The target is the dimerisation and phosphoacceptor domain of a bacterial signal transduction histidine kinase. Its binding site is a long helical surface where nonpolar side chains lie among polar ones, and the binder is a 64-residue miniprotein with two helices. All structures and outcomes here are computed predictions, and none comes from an assay.

Target sequence: MMTGISTEDPTDFMTPAEQQLQELQQQLVTLHQNLRTMRHTVNNHLAVIMAMAELSQRNPAQYARFSQMCLEKAPQITSAIAKFSEMMDAAVKLHKESENPPPA

Starting binder: MLSFFFRIFNRLLGIKEKLELLKDYAEKAAKNPGSKEQREELKSMMREIMDDFMSAVAEDDEDD

Co-folded model of the target and the binder:
């Protein structure tokens, strides 16, 4: 369980290490906001696909539209996930740098 | 906490793999639009992806 002990102070007199830690904390806040955005985007795509699946069950002539919607929406879902994953990679890289800073 | 996001990241990698399988299968199903079996499999793959995704992101309410 991560504690919220870290406090955010005005940055005017912060050391470089303190500035880097504050940047990591801000990136984690932004990452959480982006997680919620990704969740909503993916859920909307999934809901549309499943609605078409239901329509294709009631009207078999719609089989090709269901398959086509999967082809159209799957890359959009993957893209939303990949965008979030890139933000995760950036946060992980900054965290590793704060634990093991590069040699001067 | 990075372990929270690391767990989500790993779950999302699995979901991305299933989305690639779904895309490949949907291409096959589009070429054979009359197949009820292919439609049901595609729907089953979609339900699995939906369930995995909902499970992967449901823990964001846990102990904020």
């Amino acid at each position: 369980m991560m504690t919220g002990i870290s406090t955010e102070d005005p940055t005017d007199f912060m050391t470089p290490a303190e500035q880097q830690l504050q940047e990591l904390q801000q990136q984690l806040v932004t990452l959480h906001q982006n997680l919620r955005t990704m969740r909503h985007t993916v859920n909307n795509h999934l809901a549309v696909i499943m609605a078409m699946a239901e329509l294709s069950q009631r009207n078999p002539a719609q089989y090709a539209r269901f398959s086509q919607m999967c082809l159209e929406k799957a890359p959009q879902i993957t893209s939303a996930i990949a965008k979030f994953s890139e933000m995760m990679d950036a946060a992980v890289k900054l965290h590793k740098e704060s634990e093991n800073p590069p040699p001067a | 906490m990075l372990s929270f996001f690391f767990r989500i990241f790993n779950r999302l990698l699995g979901i991305k793999e299933k989305l690639e399988l779904l895309k490949d299968y949907a291409e096959k199903a589009a070429k054979n639009p009359g197949s009820k079996e292919q439609r049901e499999e595609l729907k089953s793959m979609m339900r699995e992806i939906m369930d995995d995704f909902m499970s992967a992101v449901a823990e964001d309410d846990e102990d904020d």

Each mutant is compared with the parent sequence, meaning the best binder so far.

What does M54N do in the binder's second helix? It is predicted to stabilize the complex and enters the parent sequence. Methionine only grazes target N43, whereas asparagine hydrogen-bonds to it, so matching one amide with another probably explains the gain.

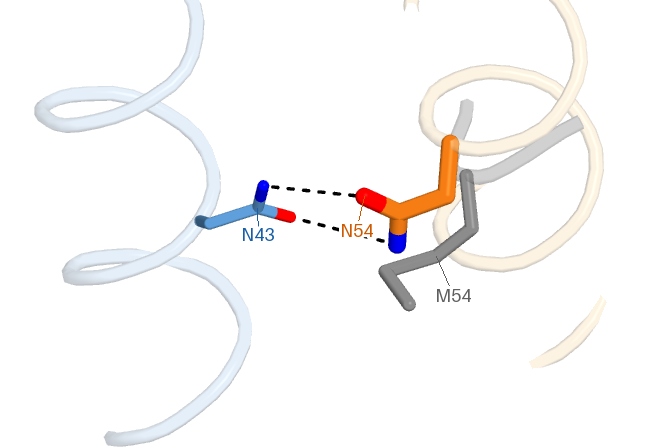
M54N beside target N43, with the old side chain gray, the new one orange and the target blue. In every panel, a dashed line is a polar contact in that particular model; the text follows the consensus of the predictions, so the two can differ.

How does D60N fare in the binder's tail? Predicted stability is essentially unchanged, and the change is left behind. Neither residue holds a steady target contact in this comparison, so the charge seems dispensable.

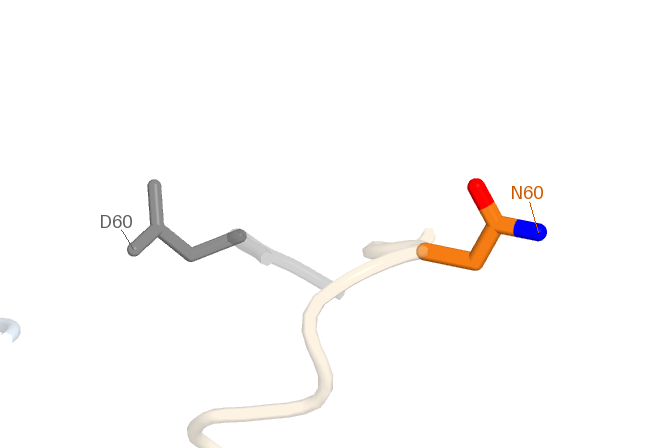
D60N, with the old binder laid onto the new pose and no target residue close enough to draw.

What happens with K23W in the first helix? This mutant is predicted to destabilize the complex greatly and is dropped. Lysine brushes target L71 and P75, but with tryptophan no reliable binding arrangement emerges. The large ring may not fit, though no dependable contacts are available to confirm that.

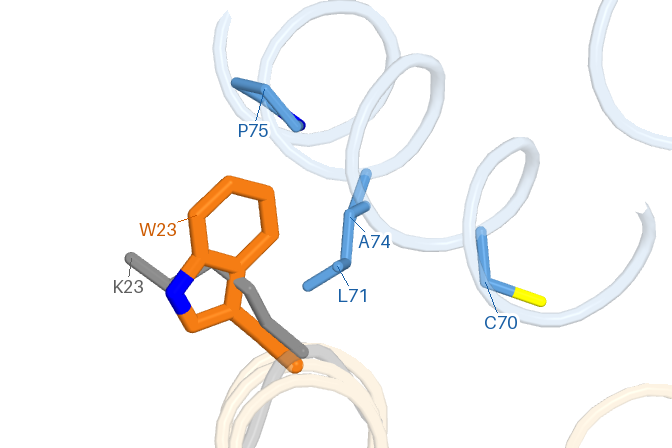
K23W with target C70, L71, A74 and P75.

And F6K, near the start of that helix? The complex is predicted to be about as stable, so the parent sequence stands. Both side chains rest against target V92, lysine presumably using its hydrocarbon stem.

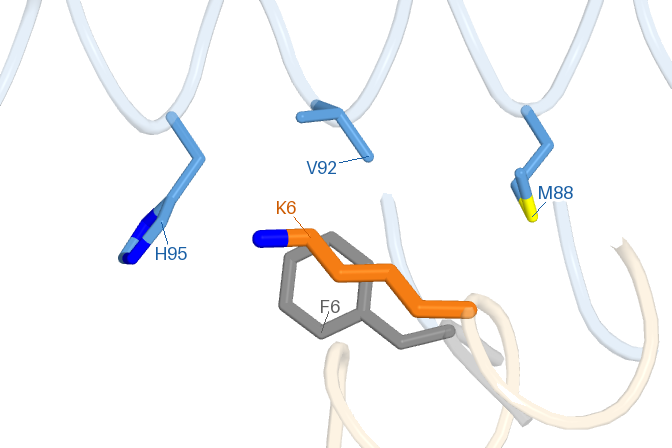
F6K with target M88, V92 and H95.

What follows from N54L? A large destabilization is predicted, and asparagine stays. Leucine is similar in size but cannot hydrogen-bond to target N43 and scarcely reaches it. Binder F4 and F5 also lose contact with target L35 and F84, respectively. Like the original methionine, leucine appears a poor match for this polar partner.

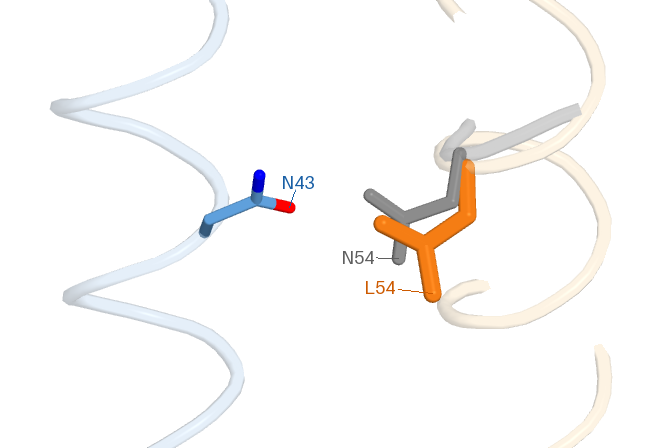
N54L beside target N43.

What is the effect of R39Q in the second helix? The change is predicted to stabilize the complex and is carried forward. Arginine lies against target Y63 and hydrogen-bonds to its backbone; glutamine keeps the packing and bonds to target S67 instead. A shorter, neutral side chain may fit better here, even though binder F4 loses target L35 and binder E40 loses its bond to target Q57.

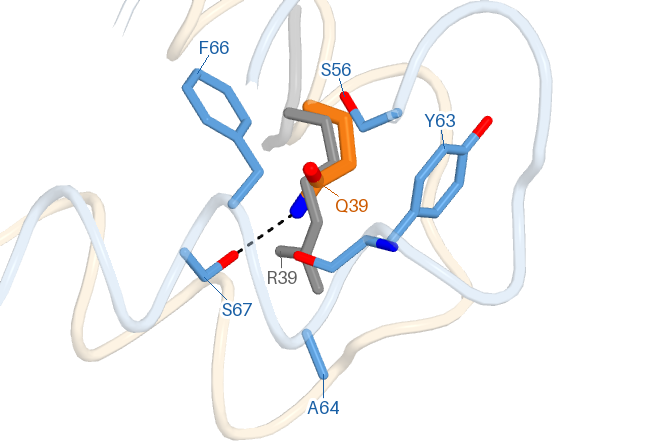
R39Q with target S56, Y63, A64, F66 and S67.

How do F6Y/L42S/M46Y behave together? They are predicted to destabilize the complex severely and are discarded. Binder L42 covers target F66, S67 and C70, while serine reaches only F66. Tyrosine at 6 keeps target V92 but loses M88, and tyrosine at 46 retains target I49 and C70. Lost nonpolar packing is a plausible cause, but no single change can be blamed.

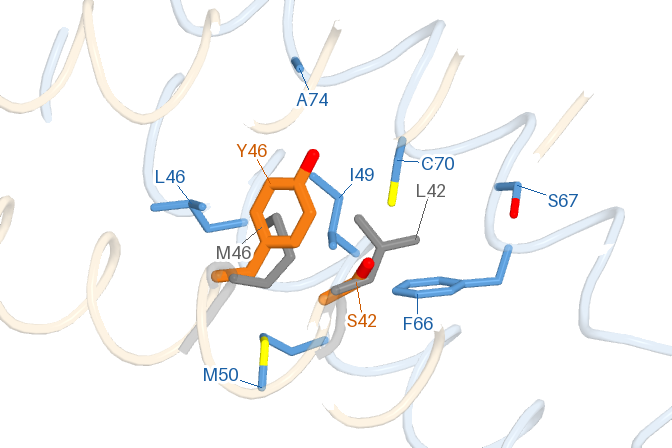
L42S and M46Y with target I49, F66, C70 and their neighbours.

What about F9N in the first helix? It has no clear effect on predicted stability and is not adopted here. Asparagine preserves phenylalanine's contacts with target S85 and M88 and adds a hydrogen bond to S85, perhaps offsetting the smaller nonpolar surface.

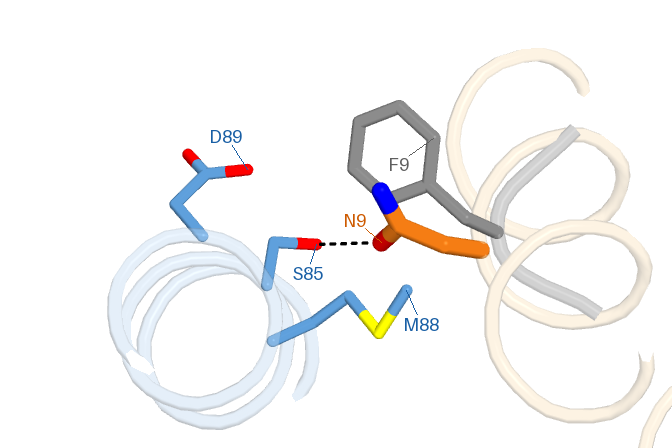
F9N with target S85, M88 and D89.

Where does A29I lead, late in the first helix? Predicted stability stays level, and the parent sequence is retained. Isoleucine settles against target S67, which alanine hardly reaches. Other contacts come and go, including the loss of binder F9 against target M88, possibly cancelling any benefit.

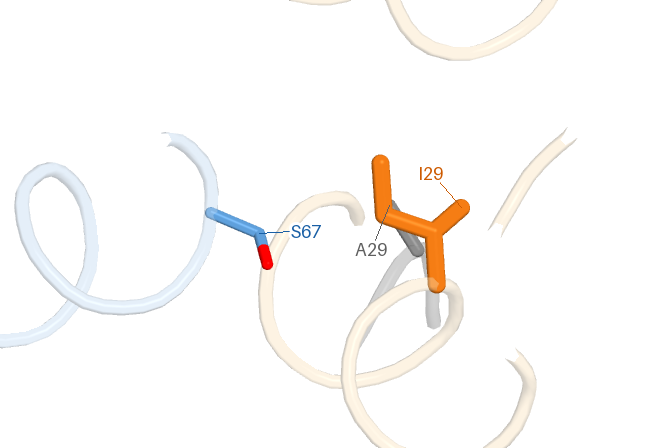
A29I beside target S67.

What does M50W do in the second helix? The mutant is predicted to neither stabilize nor destabilize the complex, and is set aside. Methionine touches target L46 and M50, while tryptophan touches only L46, so the added bulk brings no new partner.

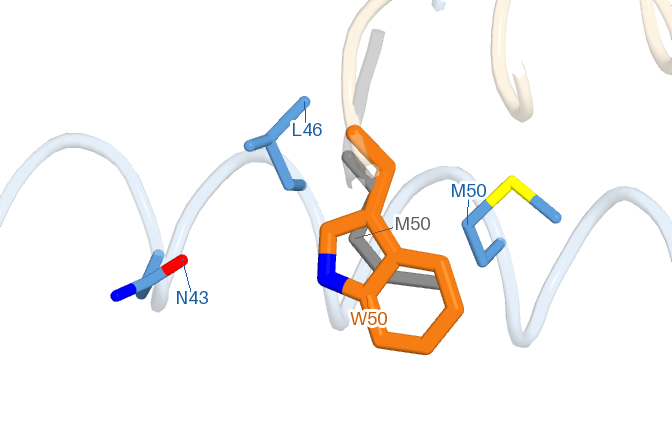
Binder M50W with target N43, L46 and M50.

How does K16S compare, midway along the first helix? Little difference in stability is predicted, so lysine remains. It has no steady partner in this comparison, and serine just skims target I81, suggesting that little is at stake.

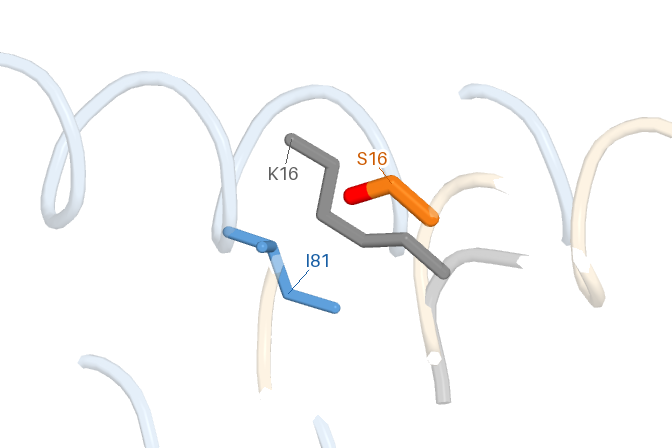
K16S beside target I81.

What comes of F6M/F9N/A29V? This combination is predicted to stabilize the complex, and all three changes join the parent sequence. Methionine keeps the contacts with target M88 and V92, asparagine adds its hydrogen bond to target S85, and valine fills out the contact with target S67. Binder L2, F5 and K23 gain target V92, L35 and P75, respectively, while binder Q39 loses its bond to S67. The first helix may sit more snugly overall. F9N alone is neutral, and no individual change can take the credit.

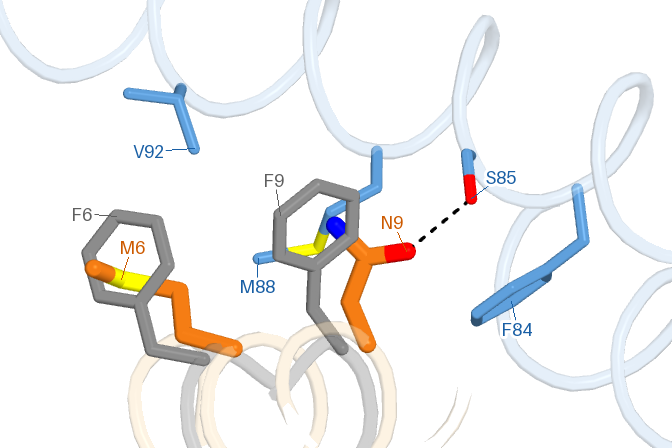
F6M and F9N with target F84, S85, M88 and V92.

What is the result of L12P/L13M/E27Q? A sharp destabilization is predicted, and the mutant is rejected. Binder L12 nestles among target M38, I81 and F84, whereas proline holds no steady contact. Position 13 loses a faint touch on target S85, position 27 loosens from target L71, and the binder's first few residues shed contacts. Proline's tendency to break helices makes it the likeliest cause, although it is not tested alone.

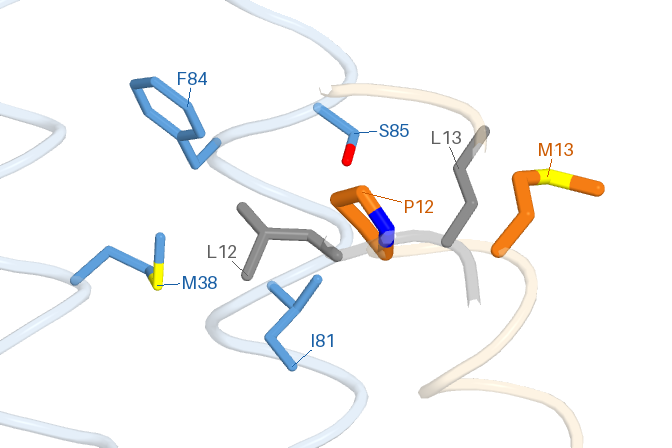
L12P and L13M with target M38, I81, F84 and S85.

What does K23I bring? The predicted complex is about equally stable, and lysine is kept. Isoleucine adds target A74 to the existing P75 contact; binder L19 gains target T78, but binder L12 loses target I81. Nonpolar character is apparently acceptable here, which points to size or shape as tryptophan's difficulty.

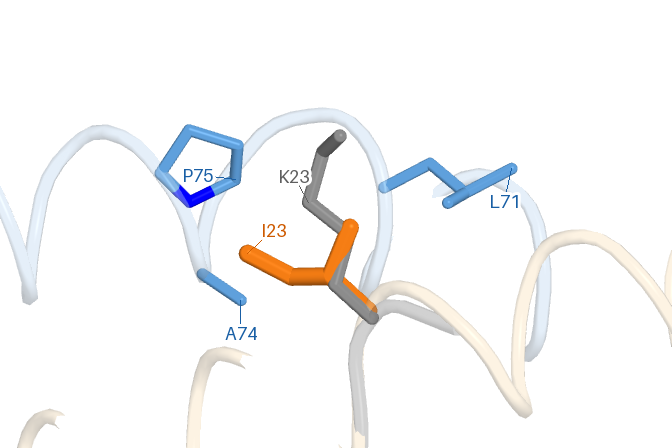
K23I with target L71, A74 and P75.

And K16L? Stability is predicted to hold steady, leaving the parent sequence as it is. Lysine now lies against target T78 and I81, and leucine does the same. Together with the serine mutant, this suggests a permissive position.

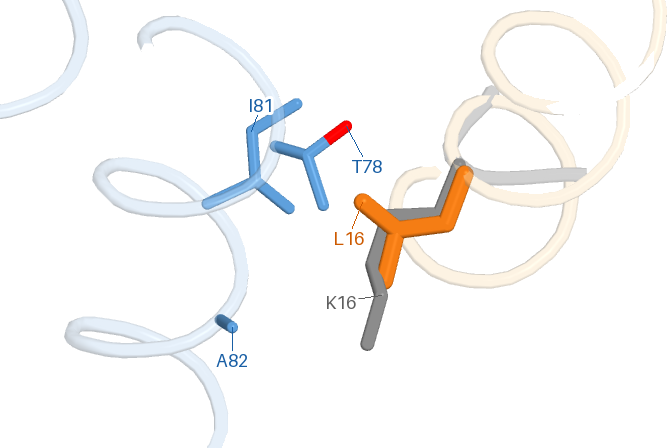
K16L with target T78, I81 and A82.

How does A58G fare at the end of the second helix? No appreciable shift in stability is predicted, and it is not kept. Alanine has no steady partner and glycine only brushes target R39, so extra flexibility here seems to cost little.

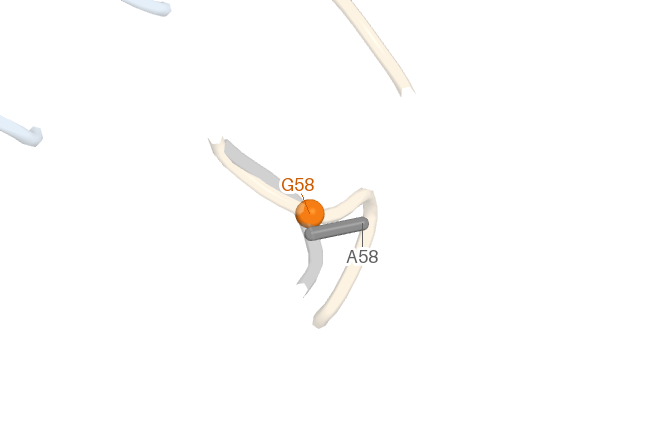
A58G, with no target residue close enough to draw.

What happens with M46A in the second helix? Predicted stability is much the same, and methionine stays. It packs against target I49 and C70, while alanine makes only glancing contact with target L46, I49 and M50. Several other packing contacts disappear, but binder A26 reaches target C70 and binder E59 forms a salt bridge with target R39, which may compensate.

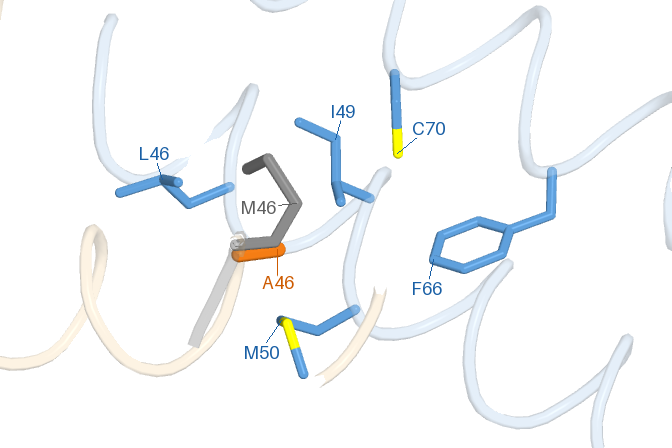
M46A with target L46, I49, M50, F66 and C70.

The best design carries F6M/F9N/A29V/R39Q/M54N. It has a confidently modelled interface and is predicted to form a far more stable complex than the starting binder.

Final binder: MLSFFMRINNRLLGIKEKLELLKDYAEKVAKNPGSKEQQEELKSMMREIMDDFNSAVAEDDEDD

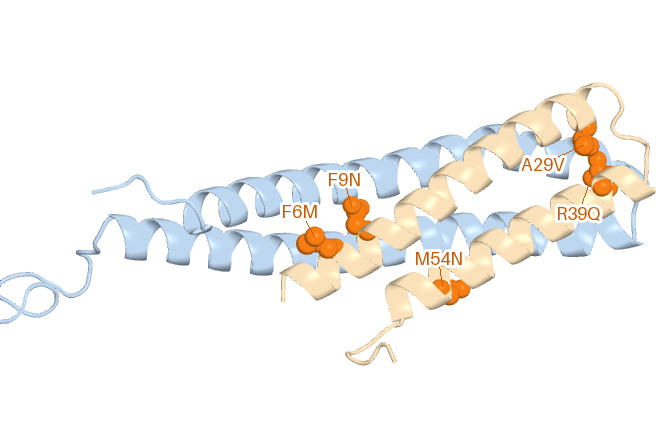
The final complex, with the target pale blue, the binder pale orange and the changed side chains as orange spheres.

For this target, the predictions favor nonpolar packing along both binder helices. Binder F5 covers target L28, L31, L35 and M88; binder L12 meets target M38, I81 and F84; binder L42 sits on target F66 and C70; and binder F53 spans target M38, V42 and L46. Their roles are inferred mainly from contacts, since none is changed alone.

Neutral amides are favored at binder 54, bonding to target N43, and at binder 39, where glutamine finally bonds to the backbone of target Y63. Asparagine at binder 9, facing target S85, helps only as part of a combination with methionine at 6 and valine at 29. Binder positions 6, 16, 46, 50, 58 and 60 tolerate the single changes tried, so an extra or missing contact does not necessarily alter predicted stability. The predictions argue against tryptophan at binder 23 and leucine at 54 and, less certainly, against proline at 12 or serine at 42.